The target is the psi subunit of DNA polymerase III from Photodesmus, or possibly one domain of it: MQKQKTLLQDTSSYLKEMGISHWLLIHPEKLTGYKPTKITLRNSCKLLLVSTSCPALEEAKLFERVLKSIQLNLSQARHLIPEYLNYLAKHQLEWIWFADTKMIKGIAEKSLSSPSLSKLNNNRGERRALWKQICHFKNL

The starting binder is a nanobody, numbered sequentially rather than by an antibody scheme: QVQLVESGGGLVRTGGSLRLSCAASGSLFGIPGRKWYRQAPGLQREWIATIIEGYEPLYASSVEGRFTGSRENEETVYLYLNNLEPEDTAVYYCEVYSPFYKKSYWGQGTQVTVSS

At the site, binder Phe29 in CDR1 and Phe100 in CDR3 share a largely hydrophobic patch around target Pro55, Phe63 and Leu74. CDR2 runs from helical target Leu24 to the loop around Tyr34, while framework glutamates pair with target Arg42 and Arg78. Every structure and change in binding here comes from computation, with nothing measured. Each round edits the binder and compares it with the reference, the best design so far.

We begin with Ser27→Leu, Gly33→Ser, Glu53→Asn and Pro99→Tyr, and predicted binding is weaker. The old residues touch target Leu74, Leu25, Arg78 and Cys54, respectively. The variant has no reliable pose, so we cannot say which change matters.

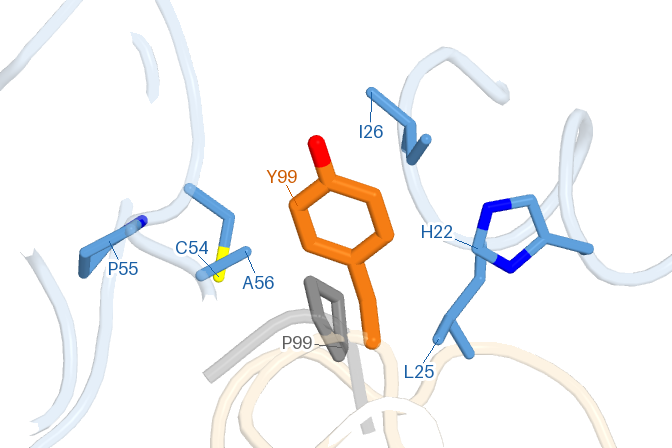
Pro99→Tyr near target Ile26 and Cys54, with the old side chain gray, the new one orange and target residues blue. These views use one predicted model apiece and draw its polar contacts as dashes; the discussion ignores those that don't recur across predictions.

Round two combines Phe29→Gly, Gly30→Trp and Gly33→Glu. Predicted binding is much weaker, and the placement is uncertain. Glycine removes a ring that spans target Cys54, Phe63, Leu74 and His79, though the bulk added at the other positions could also contribute.

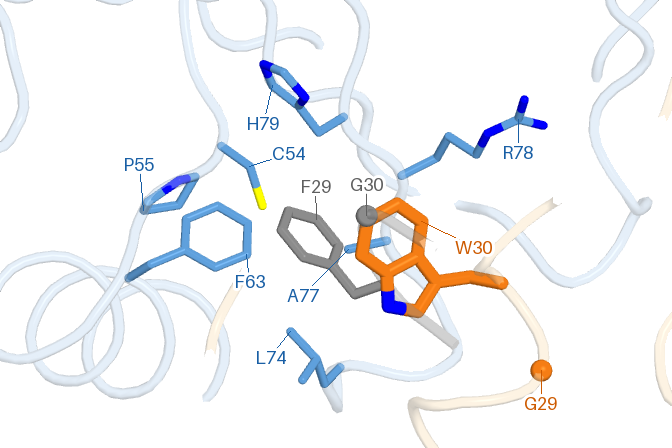
Phe29→Gly and Gly30→Trp, overlaid on the earlier pose, near target Cys54, Phe63 and Leu74.

With Phe29→Tyr, Thr50→Arg, Tyr55→Gly and Phe100→Leu, predicted binding is far weaker. No dependable pose emerges. Both rings on the hydrophobic patch change, and the tyrosine against target Tyr34 and Pro36 disappears, leaving several possible causes.

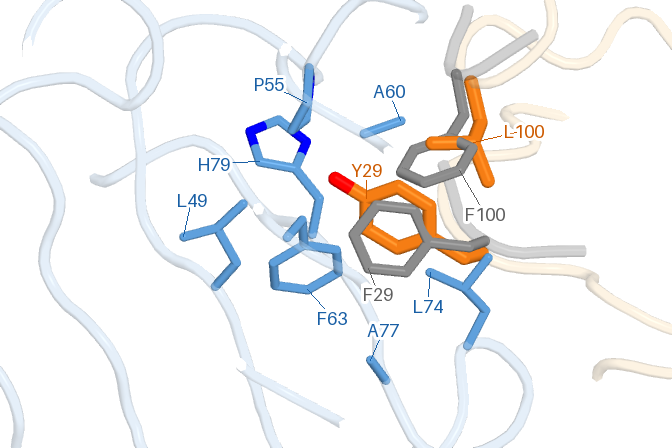
Phe29→Tyr and Phe100→Leu beside target Pro55, Phe63 and Leu74.

Next come Ser27→His, Phe29→Leu, Lys35→Arg and Tyr55→Lys, which weaken predicted binding. The new contacts cannot be read with confidence. Giving up aromatic surface against both target Phe63 and the Tyr34 loop is a plausible cost.

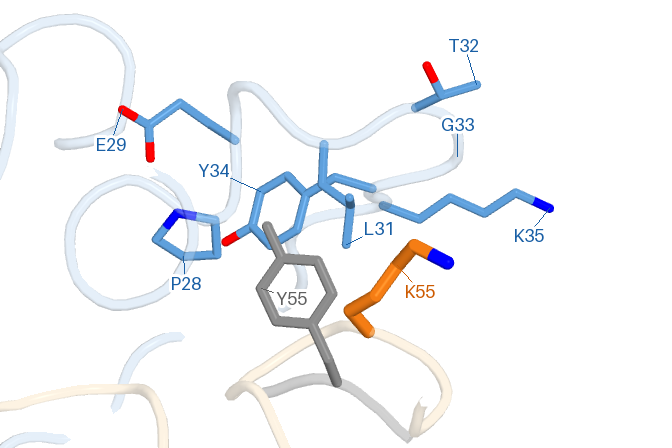
Tyr55→Lys near target Pro28, Tyr34 and Lys35.

Round five is Gly54→Tyr alone, and predicted binding is stronger. The CDR2 glycine only grazes target Lys35, Pro36 and Thr37, whereas tyrosine lies against Ile39 and hydrogen-bonds to Arg78. Its ring and hydroxyl apparently use surface that was left vacant. Neighbouring binder Tyr55 also shifts, leaving target Pro28 and bonding to the backbone of target Thr32. This becomes the reference.

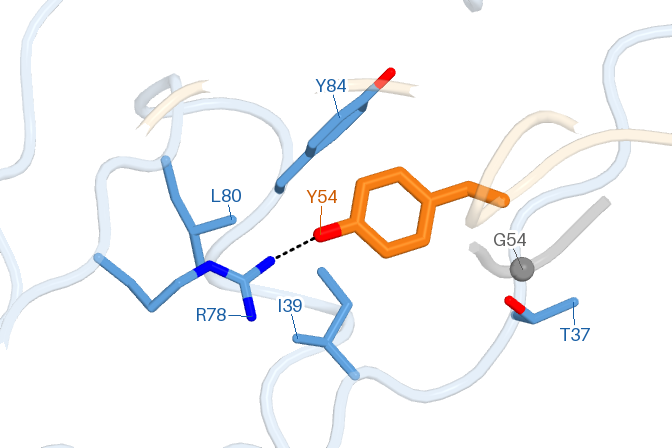
Gly54→Tyr among target Thr37, Ile39 and Arg78.

Phe29→Tyr, Tyr54→Lys, Leu58→Met and Tyr59→Trp together give much weaker predicted binding, with no trustworthy pose. Binder positions 58 and 59 have no consistent target contact in the reference. Likelier causes are a hydroxyl in the hydrophobic patch or a positive charge beside target Arg78.

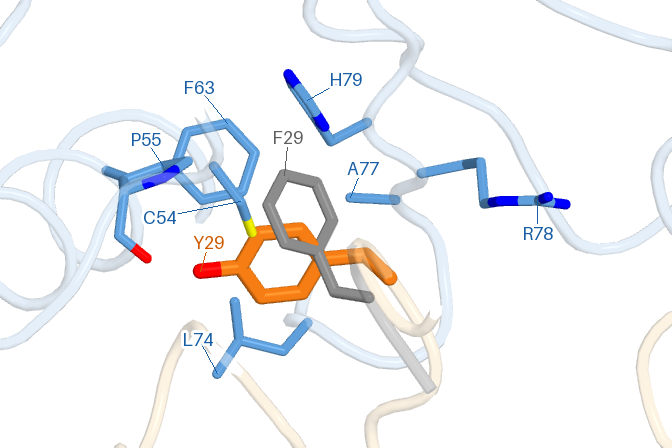
Phe29→Tyr near target Phe63, Leu74 and His79.

Round seven tests Gly30→Leu, and predicted binding is far weaker. The glycine just brushes target Cys54, and the variant cannot be placed reliably. CDR1 may lack room here, or may need a backbone shape that glycine adopts easily.

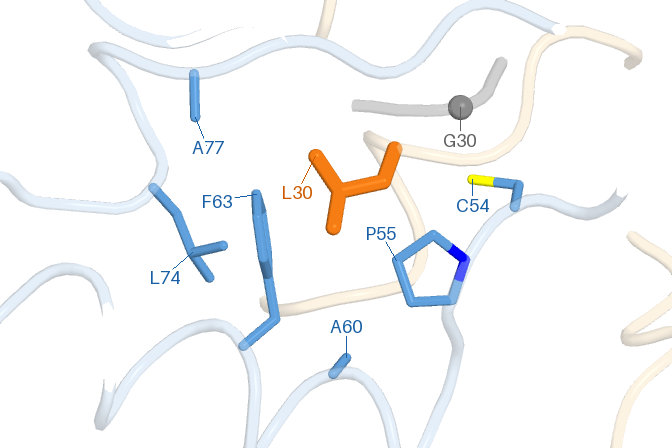
Gly30→Leu near target Cys54, Pro55 and Phe63.

Next door, Phe29→Asp makes predicted binding much weaker. No convincing pose remains. The likely reason is that a short, charged side chain cannot replace a ring's packing on target Pro55, Phe63 and Leu74, and is costly to remove from water.

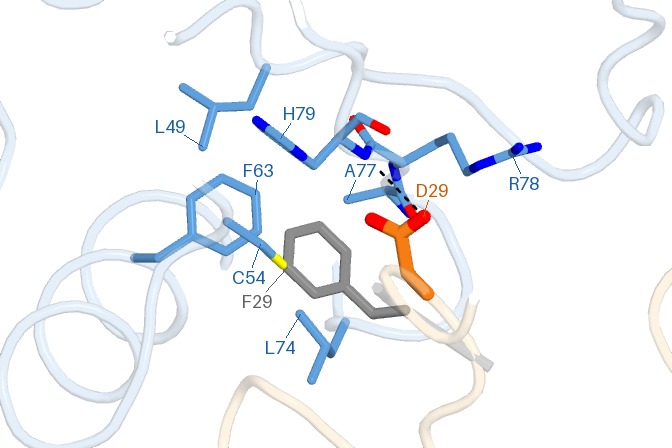
Phe29→Asp near target Phe63, Leu74 and Ala77.

Round nine brings Ile52→Pro, Glu53→Asn and Pro99→Arg, and predicted binding is stronger. Proline keeps the contact with target Leu25, asparagine gives up the salt bridge to target Arg78, and arginine reaches target Ile26 as well as Cys54. Meanwhile binder Tyr54 gains packing on target Leu80 and backbone hydrogen bonds with Thr37. A better-seated CDR2 may be the reason, but the edits cannot be separated. All three enter the reference.

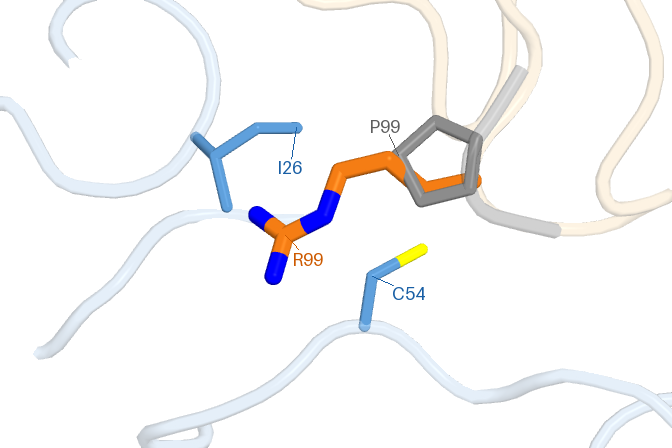
Pro99→Arg beside target Ile26 and Cys54.

For Pro32→Val, Tyr54→Asp and Arg99→Tyr, predicted binding is far weaker. Positions 32 and 99 keep their target partners. Aspartate at 54 gains a salt bridge to target Arg78 but loses Pro36, Leu80 and Tyr84, suggesting that an ion pair is a poor substitute for the ring's packing.

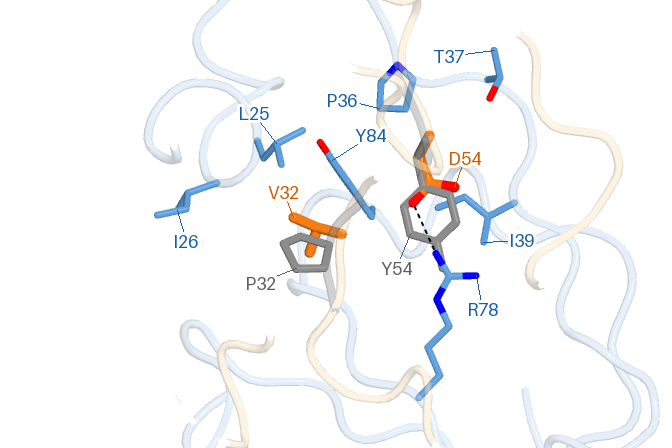
Tyr54→Asp and Pro32→Val near target Leu25, Ile39 and Arg78.

Leu28→Ala leaves predicted binding about the same. Either side chain only skims target Arg78, so trimming it probably costs little, even though binder Tyr101 slips off target Leu74. The reference keeps leucine.

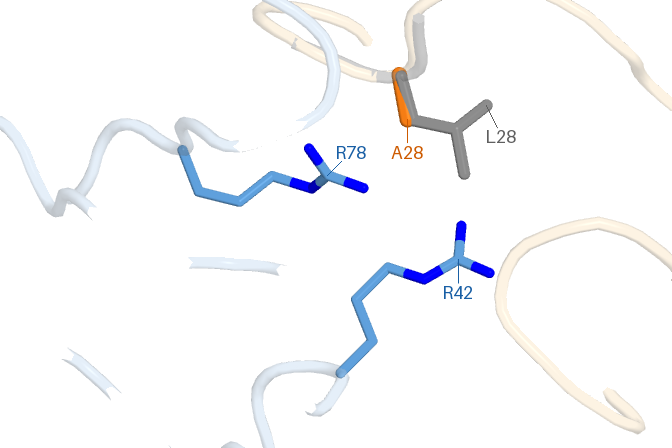
Leu28→Ala near target Arg42 and Arg78.

Round twelve combines Phe29→Leu, Gly30→Asn, Thr50→Val and Leu58→Ile, and predicted binding is much weaker. Leucine at 29 loses target Cys54, Pro55, Leu74 and Ala77, although the new asparagine rests on Cys54. Valine lacks threonine's hydroxyl and drops the hydrogen bond to target Ser21, while isoleucine moves from that serine to Leu24. Several of these changes could contribute.

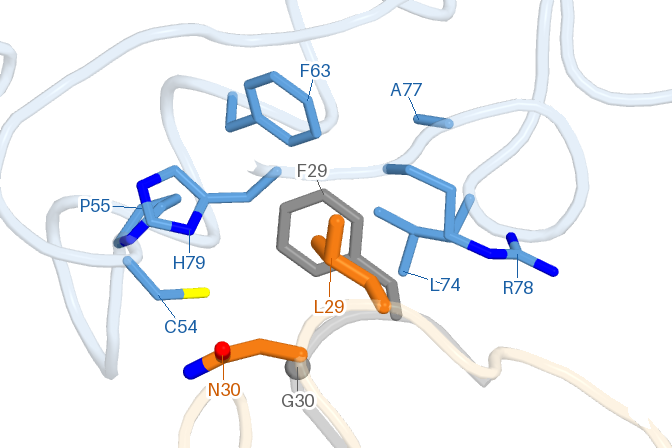
Phe29→Leu and Gly30→Asn near target Cys54, Phe63 and Arg78.

Now take Gly33→Pro, Tyr54→Phe, Arg99→His and Phe100→Trp. Predicted binding is far weaker, and the pose is unresolved. Proline could distort CDR1, or tryptophan could crowd the space phenylalanine fills by target Ala60 and Phe63, but neither idea is tested alone.

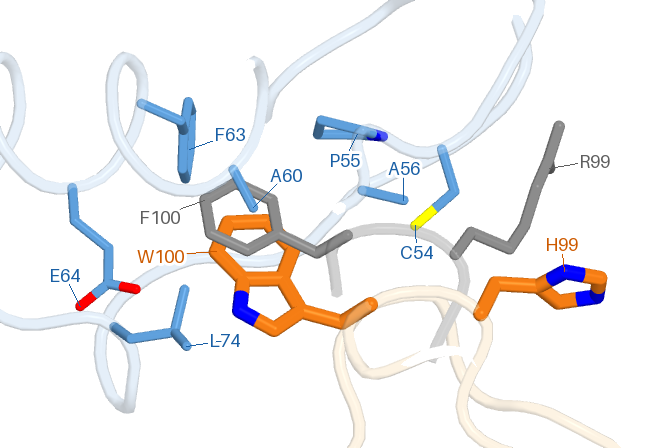
Phe100→Trp and Arg99→His near target Cys54, Ala60 and Phe63.

Round fourteen isolates Phe29→Leu, and predicted binding is weaker. Leucine holds target Phe63 and Arg78 but loses Cys54, Pro55, Leu74, Ala77 and His79. New CDR1 hydrogen bonds to target Arg42 and Leu74 do not make up the difference. Hydrophobicity alone seems insufficient, since this spot appears to need the broad, flat ring.

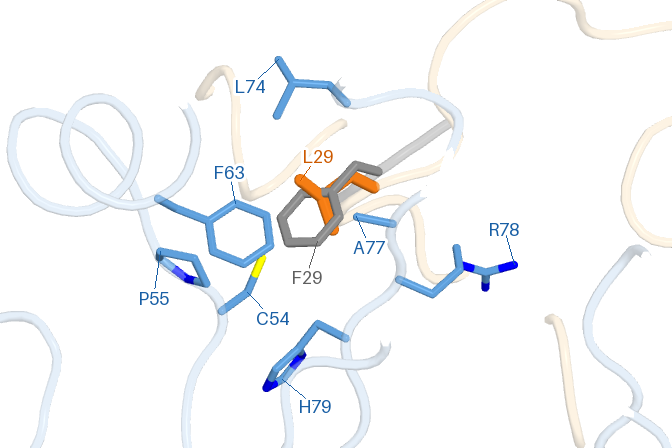
Phe29→Leu near target Phe63, Leu74 and Arg78.

Reversing a charge with Arg99→Glu leaves predicted binding essentially unchanged. Both side chains lie against target Ile26 and Cys54, suggesting that their carbon stems matter more than their charged tips. Arginine stays in the reference.

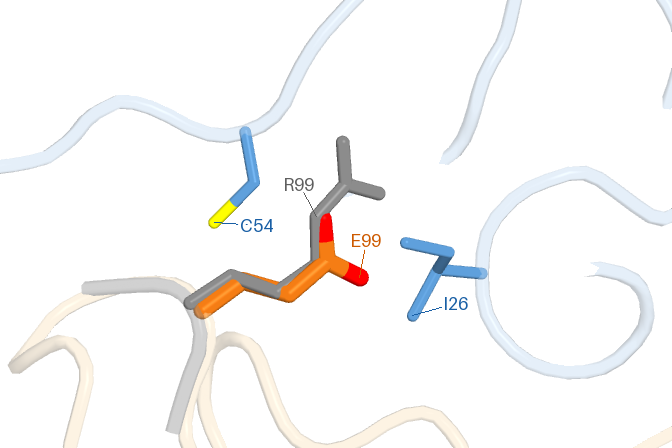
Arg99→Glu beside target Ile26 and Cys54.

With Pro32→Thr, Glu56→Pro, Leu58→Ile and Tyr101→Ser, predicted binding is stronger. Threonine hydrogen-bonds to the backbone of target Leu25, where proline only made nonpolar contact. The new proline at 56 meets target Tyr34, where glutamate had no lasting partner. Isoleucine stays on target Ser21, and serine lets go of target Leu74. Binder Tyr54 loses its bonds to target Thr37, while binder Gly26 gains one to target Arg42. The gains apparently outweigh the losses, and the whole set becomes the reference.

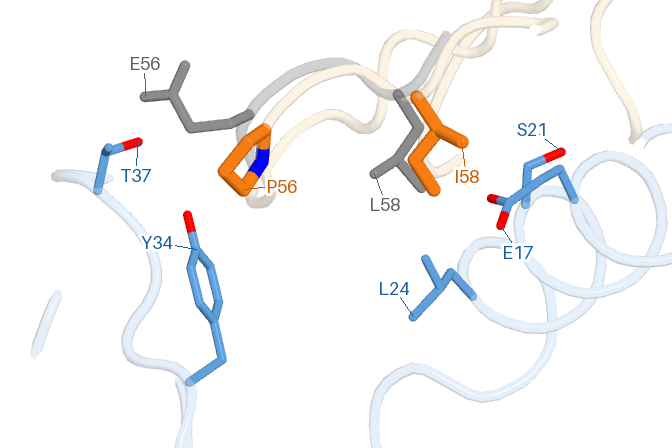
Leu58→Ile and Glu56→Pro near target Ser21, Leu24 and Tyr34.

Phe29→Val, Gly33→Ser, Thr50→Ser and Tyr55→Leu make predicted binding much weaker. The pose shifts, and valine retains only target Ala77. Serine at 50 loses target Ser21 and Leu25, and leucine at 55 gives up packing on target Leu31 and Tyr34 and a hydrogen bond to Tyr84. Smaller side chains probably loosen several parts of the interface at once.

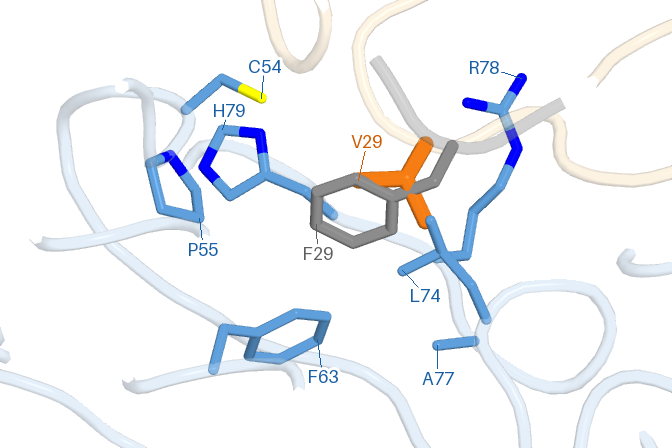
Phe29→Val near target Phe63, Leu74 and Ala77.

Round eighteen tries Gly26→Asp, Leu28→Glu, Tyr55→Trp and Tyr97→His, and predicted binding is far weaker. The new acids find no stable partners, and the old contacts with target Arg42 and Arg78 vanish. Histidine loses target His22 and scarcely reaches Ile26. Tryptophan spreads across the target's Tyr34 loop but lacks tyrosine's hydrogen bond to Tyr84. Its wider coverage does not rescue the set.

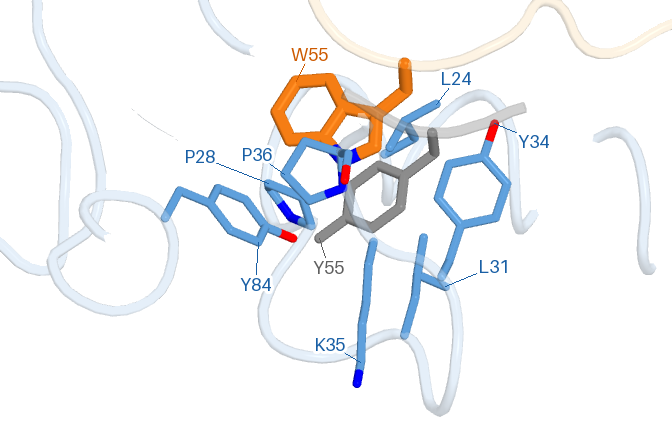
Tyr55→Trp among target Pro28, Tyr34, Pro36 and Tyr84.

The best design is the one from round sixteen. It carries Pro32→Thr, Ile52→Pro, Glu53→Asn, Gly54→Tyr, Glu56→Pro, Leu58→Ile, Pro99→Arg and Tyr101→Ser, with a confidently modelled interface and predicted binding far stronger than at the start.

Its sequence is: QVQLVESGGGLVRTGGSLRLSCAASGSLFGITGRKWYRQAPGLQREWIATIPNYYPPIYASSVEGRFTGSRENEETVYLYLNNLEPEDTAVYYCEVYSRFSKKSYWGQGTQVTVSS

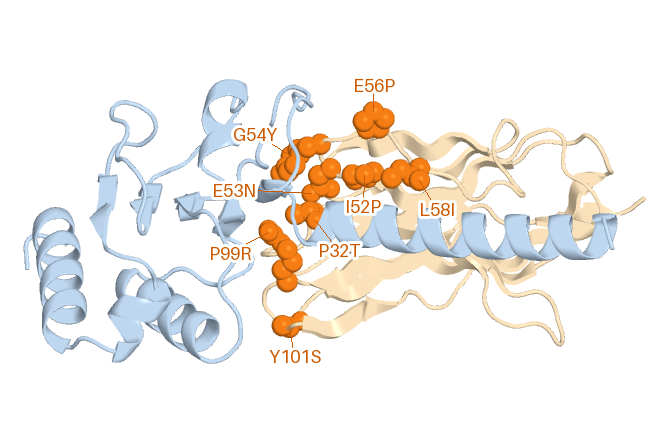
The final complex, with the target pale blue, the binder pale orange and side chains that differ from the start as orange spheres.

So what does this target want? The predictions favor phenylalanine at binder 29 on the patch around target Phe63 and Leu74, glycine beside it at 30, and tyrosine at 54 against target Ile39, Leu80 and Tyr84. Single edits support each of these. They also favor keeping binder Phe100 on the same hydrophobic patch, Tyr55 on the target's Tyr34 loop, Thr50 bonded to target Ser21, and glycine at 33, though that evidence comes only from combined edits.

The favored design adds binder Thr32 against the target's Leu25 backbone and Pro56 against target Tyr34, and its framework Glu74 and Glu75 pair with target Arg78 and Arg42. Binder position 99 accepts a long side chain of either charge, and 28 tolerated alanine when tested. The predictions argue against shrinking or charging position 29, adding bulk at 30, or trading aromatic packing for a salt bridge.